Nanobody Replacements Against an RCK C-terminal Domain

The target is an RCK C-terminal domain-containing protein from a Synergistaceae bacterium: MILRYARYPTGSGVLSIIEKIDAEMLEVAIPERSPAVGRTIMSLGLPKGILVALIVRRGEVFVPVGATVLQAGDKVIVFATSDLMPEAVEYLGVN

The starting binder is a nanobody: QVQLVESGGGLVQPGRSLRLSCAASGYDISKKVVAWYRQAPGKQRELVASIWRTGNTGYADSVKGRFTISRDNGKNTVYLQMNSLKPEDTAVYYCNVVSGDYWGQGTQVTVSS

Modelled complex:
């Protein structure tokens, strides 16, 4: 999403910024035992550099807000800097 | 060997405060995500508070404004300051280091008249 926009308008300058950020986007399944279940995204205290960009729930895709409550069975699309992604995956996807 | 030891629990009256400690040995937790969980009898374990390596913190809605998680990296220890305690805060409180999935044995907190 944001990467698509960032790549579009200005060519090489935009690509260089994206590469310097060193960011990843991964799908993380939310298991029943995840500490995130029943919590709002805002209540998780995610640091800058971690974004829950999309939620896939019961076959539907939507853009969450800070008040959105995560549920077991959700698949979340996480955008994060590469240095923070491992902690985000471990925190959200703890079995 | 890694050990996490929680302490500071006890029996207190409603409205009072307690400070829990989670002291780690055998593993440096200074740059790890550390969380406090609690589990009341017959209920699912719930995440109460977390502190990220960046210093950012998160709280369950039921404790926000009353509980504060903090860390002392010089002592390899994480704290949970619990103010304005209520009977519904009664539970066993557990410390968890997310990376490596390390858990302590828990400390009982009972809030009762």
């Amino acid at each position: 999403m944001i990467l698509r926009y960032a790549r579009y308008p200005t060519g090489s300058g935009v690509l260089s910024i994206i590469e310097k950020i060193d960011a990843e986007m991964l799908e993380v399944a939310i298991p029943e035992r995840s500490p995130a279940v029943g919590r709002t995204i805002m209540s998780l205290g995610l640091p800058k550099g971690i974004l829950v960009a999309l939620i896939v729930r019961r076959g539907e895709v939507f853009v969450p807000v800070g008040a959105t409550v995560l549920q077991a069975g959700d698949k979340v699309i996480v955008f994060a800097t590469s240095d923070l992604m491992p902690e985000a995956v471990e925190y959200l996807g703890v079995n | 060997q890694v050990q996490l030891v929680e302490s500071g629990g006890g029996l207190v009256q409603p409205g009072r405060s307690l400070r829990l400690s989670c002291a780690a040995s055998g593993y440096d937790i200074s740059k790890k995500v550390v969380a406090w969980y609690r589990q009341a009898p017959g209920k699912q374990r719930e995440l109460v508070a977390s502190i990220w390596r960046t210093g950012n913190t998160g709280y369950a809605d039921s404790v926000k404004g009353r509980f504060t998680i903090s860390r002392d990296n010089g002592k390899n220890t994480v704290y949970l300051q619990m103010n304005s305690l209520k009977p519904e805060d009664t539970a066993v409180y557990y410390c968890n280091v997310v990376s490596g999935d390390y858990w302590g044995q828990g400390t009982q907190v009972t809030v009762s008249s």

The site includes the target's helical residues Ser43, Leu44, Glu87, Glu90 and Tyr91, strand residue Ile50, and loop residues Pro35, Arg39, Gly45, Leu46, Pro47 and Val94. Numbering runs sequentially along each chain, without an antibody scheme. However believable they seem, all structures and binding effects here are computed, not measured.

Each candidate makes one replacement in the best design so far and is compared with it. Replaced residues always belong to the binder.

1. Problem: Arg53 in CDR2 forms salt bridges with the target's Asp83 and Glu87 and hydrogen-bonds to the Asp83 backbone. What does Arg53Ser do? Solution: Predicted affinity increases greatly, and the replacement is kept. Ser53 hydrogen-bonds to Glu87 through both backbone and side chain. The binder's Trp52 gains a hydrogen bond to the target's Gly45 backbone, and its Ser99 now rests against Glu90. A short polar residue may let the loop settle better, outweighing the lost salt bridges.

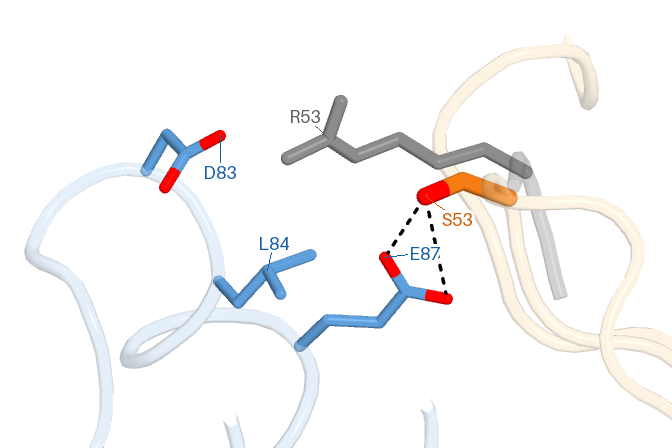
Arg53Ser beside Asp83, Leu84 and Glu87, with the old side chain gray, the new one orange and target residues blue. Throughout, dashed lines are the polar contacts of just the one model drawn; the text counts only contacts that most of the models share.

2. Problem: Val33 in CDR1 packs against the target's Glu87 and Tyr91. How does Val33Leu fare? Solution: It is predicted to be neutral and is not kept. Leucine touches the same residues, while nearby contacts are both gained and lost. Either aliphatic side chain seems to serve.

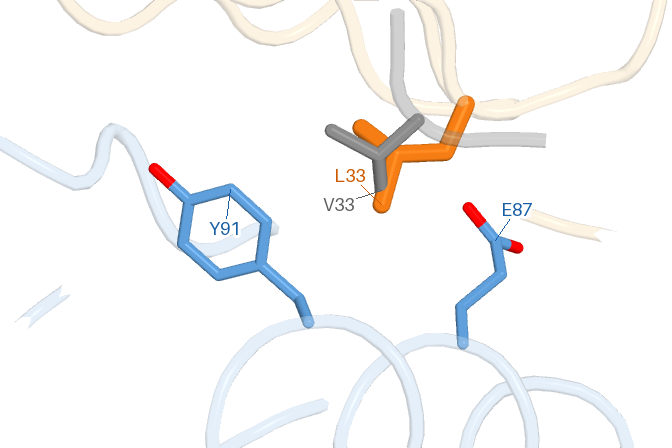
Val33Leu beside target Glu87 and Tyr91.

3. Problem: Lys32 in CDR1 only grazes the target's Glu87 and Glu90. What follows from Lys32Met? Solution: The candidate comes out behind in the prediction and is dropped. Methionine brushes Glu87 alone. A positive charge probably helps near these glutamates, even with little direct contact.

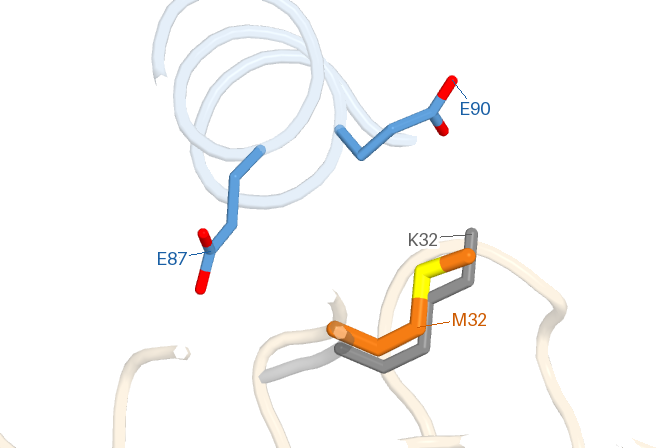
Lys32Met beside target Glu87 and Glu90.

4. Problem: Tyr59 in CDR2 uses its backbone to hydrogen-bond with the target's Arg39 and the Ser43 backbone. What is the effect of Tyr59Val? Solution: Predicted affinity is about the same, so tyrosine stays. Val59 retains the Arg39 bond but loses the one to Ser43. With contacts running through the backbone, the side chain may matter little.

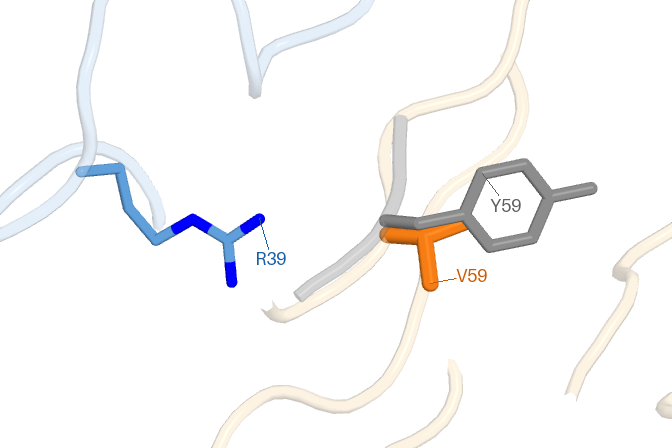
Tyr59Val beside target Arg39.

5. Problem: Trp52 in CDR2 hydrogen-bonds to the target's Leu44 and Gly45 backbones and packs against its Gly45, Leu46, Pro47, Ile50, Glu87, Ala88 and Tyr91. What happens with Trp52Tyr? Solution: It is predicted to be strongly deleterious and is discarded. No reliable binding arrangement emerges. Tyrosine, though aromatic, probably cannot reproduce both the indole's broad packing and its hydrogen bonding.

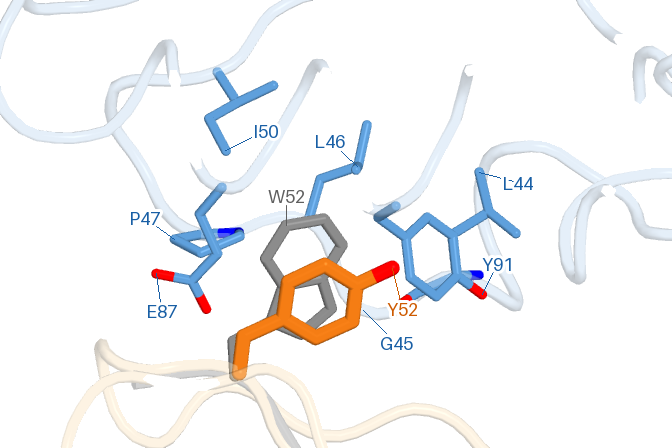
Trp52Tyr overlaid on the earlier design's pose, with target Leu44, Gly45, Pro47, Ile50 and Tyr91.

6. Problem: Thr57 in CDR2 lightly touches the target's Gly45. How does Thr57Asn compare? Solution: Predicted affinity is essentially unchanged, and threonine remains. Asn57 skims Leu44 and Gly45, while the binder's Trp52 stops packing against Gly45. The position appears peripheral.

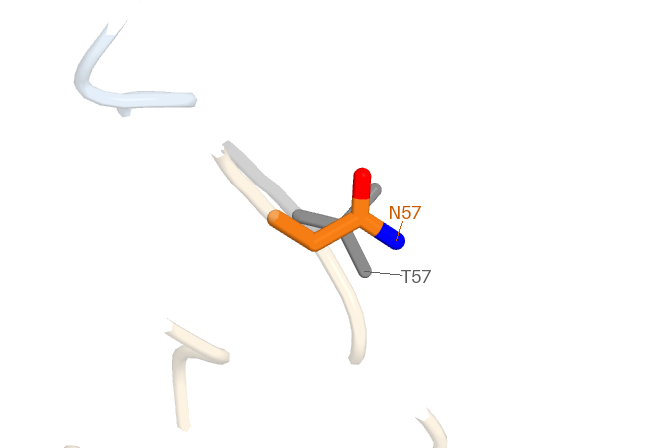
Thr57Asn, with no target residue near enough to draw.

7. Problem: Trp52 lies among the target's Leu46, Pro47, Ile50 and Tyr91 and bonds to the neighboring backbone. What does Trp52Val do? Solution: Predicted affinity decreases sharply, so tryptophan stays. The candidate cannot be placed on the target with confidence. Valine is hydrophobic, but it presumably leaves much of the space empty and has no side-chain hydrogen-bond donor.

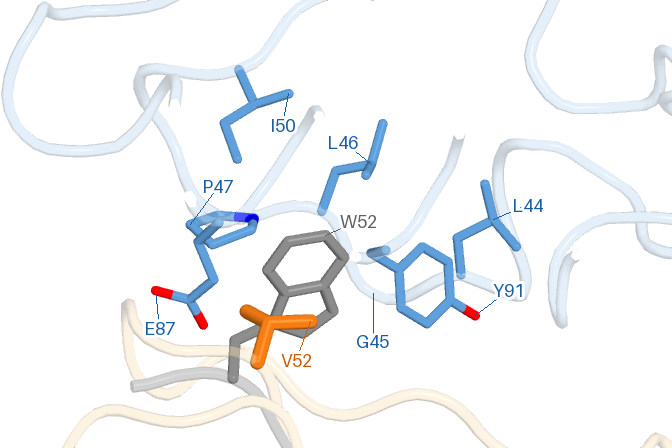
Trp52Val overlaid on the earlier design's pose, with target Leu44, Gly45, Pro47, Ile50 and Tyr91.

8. Problem: In the best design so far, Ser50 in CDR2 makes only faint contact with the target's Leu44 and Tyr91. What comes of Ser50Met? Solution: It is predicted to weaken binding greatly and is dropped. Met50 packs against both residues, but the binder's Val33, Trp52 and Ser99 lose packing with Tyr91, Gly45 and Glu90, respectively. Nonpolar bulk here may disturb its neighbors without satisfying nearby polar groups.

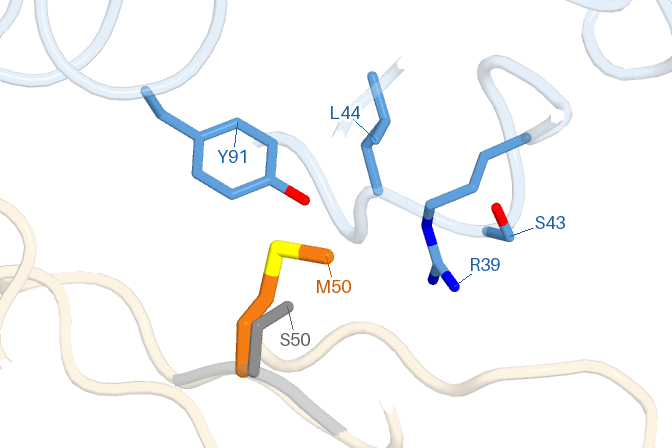
Ser50Met beside target Arg39, Ser43, Leu44 and Tyr91.

9. Problem: Val98 in CDR3 packs against the target's Tyr91 and Val94. How does Val98Ile fare? Solution: The candidate comes out ahead in the prediction and becomes the best design so far. Isoleucine holds both contacts and also reaches Pro35. Its extra carbon likely covers this hydrophobic patch more fully.

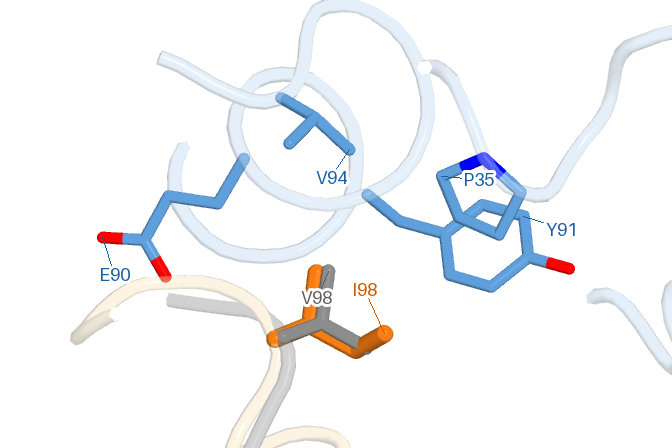
Val98Ile beside target Pro35, Glu90, Tyr91 and Val94.

10. Problem: Asp101 in CDR3 has no consistent contact with the target. What follows from Asp101Tyr? Solution: The replacement is predicted to be neutral and is left out. Tyrosine finds no lasting partner either, which probably explains the result, although the binder's Ile98 gains contact with Glu90.

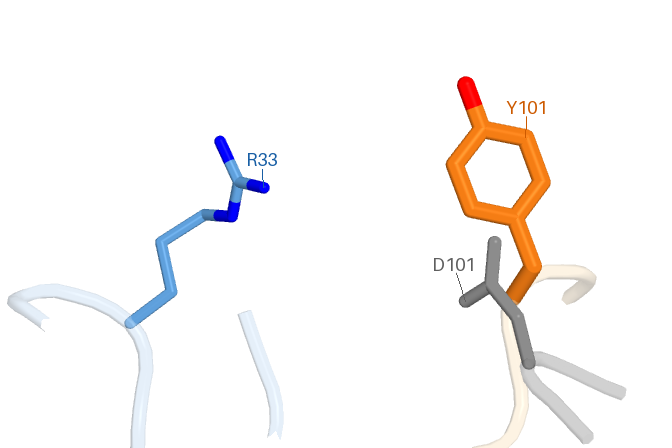
Asp101Tyr beside target Arg33.

11. Problem: Trp52 combines extensive packing with hydrogen bonds to the target's Leu44 and Gly45 backbones. What is the effect of Trp52Asn? Solution: Predicted affinity is far lower, and the candidate is discarded. Its position on the target is uncertain. Asparagine can donate hydrogen bonds but offers little nonpolar surface. Together with tyrosine and valine, it suggests that the whole indole is needed.

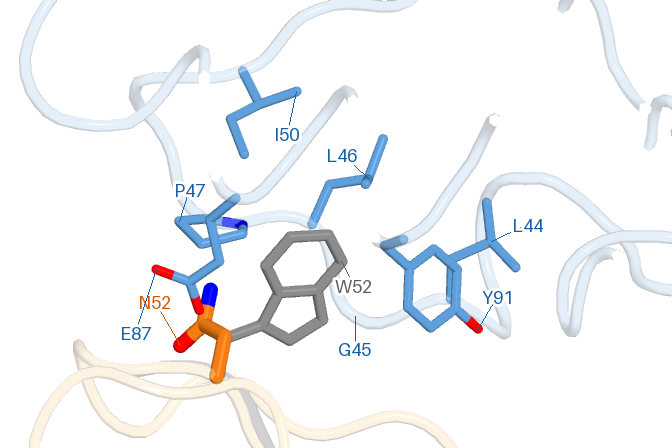
Trp52Asn overlaid on the earlier design's pose, with target Leu44, Gly45, Pro47, Ile50 and Tyr91.

12. Problem: Gly58 in CDR2 lightly contacts the target's Arg39, Ser43, Leu44 and Gly45. What happens with Gly58Asn? Solution: It comes out far behind in the prediction, so glycine stays. Asn58 hydrogen-bonds to Arg39 and the Leu44 backbone and packs against Leu44, and the binder's Asp101 gains a salt bridge with target Arg33. However, the binder's Tyr59 loses its backbone bond to Ser43, and Trp52 its packing with Gly45. A side chain may crowd this close approach, despite the added bonds.

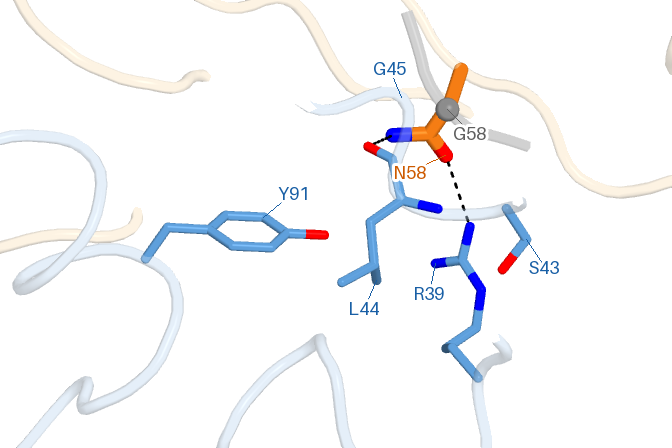
Gly58Asn beside target Arg39, Ser43, Leu44, Gly45 and Tyr91.

13. Problem: Ser50 sits at the edge of contact with the target's Leu44 and Tyr91. How does Ser50Ile compare? Solution: Predicted affinity decreases steeply, and the replacement is not kept. No dependable complex is modelled. Like methionine, isoleucine adds bulk without a polar tip, and its branching may make it awkward to fit.

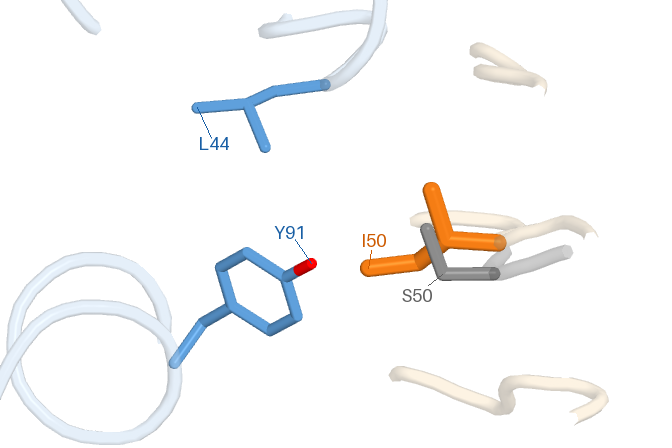
Ser50Ile beside target Leu44 and Tyr91.

14. Problem: Ser99 in CDR3 rests against the target's Glu90. What does Ser99Val do? Solution: It is predicted to be deleterious and is dropped. Valine still touches Glu90, but a salt bridge that the binder's Lys32 makes with Glu90 in the best design so far disappears. The larger side chain may disturb that pairing.

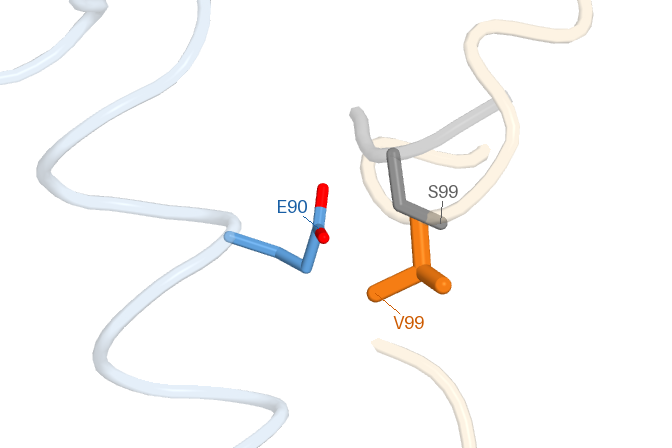
Ser99Val beside target Glu90.

15. Problem: Ser99 touches the target's Glu90, which also pairs with the binder's Lys32. What comes of Ser99Glu? Solution: Predicted affinity is lower, so serine remains. Glu99 packs against Glu90, as the binder's Ile98 now does too, but the Lys32 salt bridge is again lost. Extra size may be the fault shared with valine, perhaps compounded here by like charges.

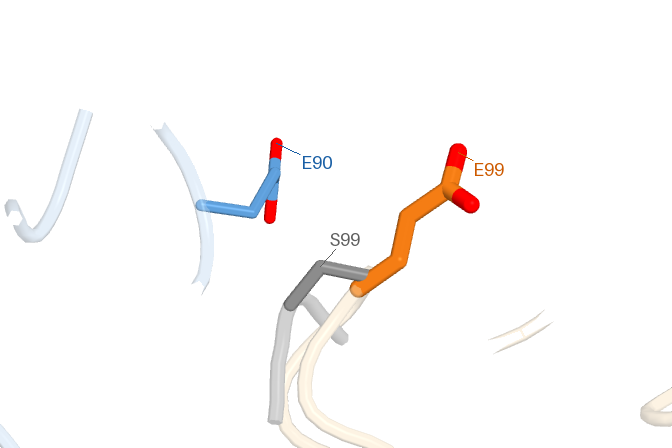
Ser99Glu beside target Glu90.

16. Problem: Ser50 only brushes the target's Leu44 and Tyr91. How does Ser50Gln fare? Solution: It is predicted to strengthen binding and is carried forward. Gln50 packs against Leu44 and Tyr91 and hydrogen-bonds to Arg39, Tyr91 and the Leu44 backbone. The binder's Trp52 gives up packing with Gly45, and Tyr59 its bond to Arg39. Methionine is similar in length and packs against the same residues, so the amide's hydrogen bonds probably make the difference.

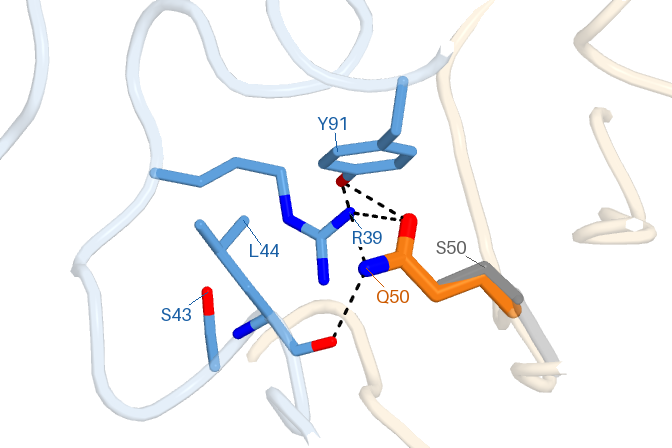
Ser50Gln beside target Arg39, Ser43, Leu44 and Tyr91.

17. Problem: Ile98 packs against the target's Pro35, Tyr91 and Val94. What follows from Ile98Tyr? Solution: The candidate falls behind in the prediction, and isoleucine stays. Tyrosine touches Pro35 and Tyr91 but loses Val94, although the binder's Trp52 regains packing with Gly45. A flat ring seems to fit this patch less well than a compact aliphatic group.

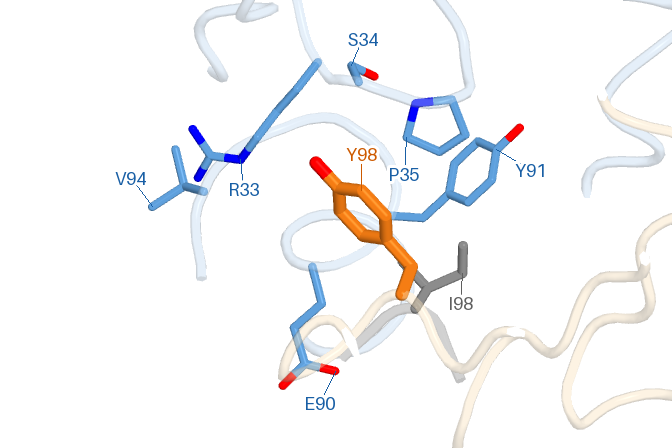
Ile98Tyr beside target Pro35, Glu90, Tyr91 and Val94.

18. Problem: Val33 lies against the target's Glu87 and Tyr91. What is the effect of Val33Lys? Solution: It is predicted to weaken binding severely and is discarded. The model yields no trustworthy placement. Although Glu87 offers an opposite charge, a long charged side chain probably suits this packing position poorly.

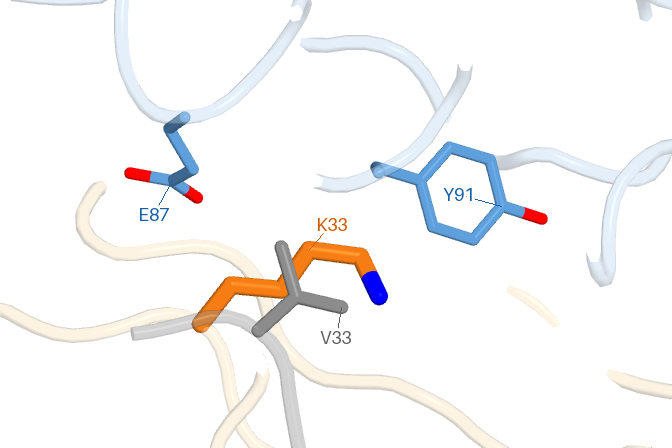
Val33Lys beside target Glu87 and Tyr91.

19. Problem: Val33 presents a small nonpolar surface to the target's Glu87 and Tyr91. What happens with Val33Asn? Solution: Predicted affinity decreases, and valine is retained. Asn33 still packs against Tyr91 but trades packing with Glu87 for a hydrogen bond from its own backbone. With leucine tolerated and both polar replacements disfavored, the position appears to prefer aliphatic residues.

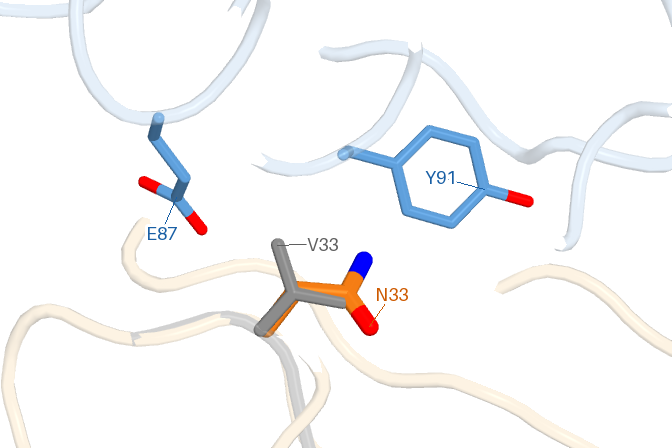
Val33Asn beside target Glu87 and Tyr91.

The best design overall carries Arg53Ser, Val98Ile and Ser50Gln, with a confidently modelled interface and much higher predicted affinity than the start: QVQLVESGGGLVQPGRSLRLSCAASGYDISKKVVAWYRQAPGKQRELVAQIWSTGNTGYADSVKGRFTISRDNGKNTVYLQMNSLKPEDTAVYYCNVISGDYWGQGTQVTVSS

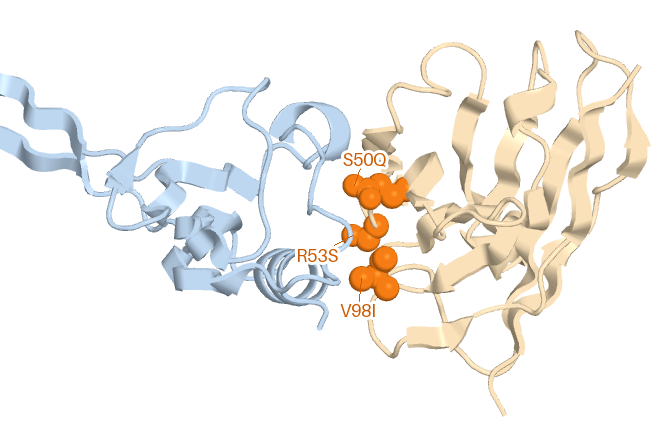
The final complex, with the target pale blue, the binder pale orange and side chains that differ from the start as orange spheres.

For this target, the predictions favor an interface built around tryptophan at binder position 52, packed among the target's Leu46, Pro47, Ile50, Glu87 and Tyr91 and bonded to its Leu44 and Gly45 backbones. Beside it, they favor glutamine at 50, reaching the target's Arg39, Leu44 and Tyr91, and serine at 53, bonding to Glu87. Aliphatic side chains suit the surface around target Tyr91: valine or leucine at 33 and isoleucine at 98. Glycine at 58, serine at 99 and lysine at 32 are best retained, while 57, 59 and 101 each tolerate the one replacement tried.

The predictions disfavor smaller substitutes for Trp52, nonpolar bulk at 50, polar or charged residues at 33, tyrosine at 98, larger residues at 58 or 99, and loss of the charge at 32. Added contacts alone do not ensure higher predicted affinity, especially when neighboring residues lose theirs.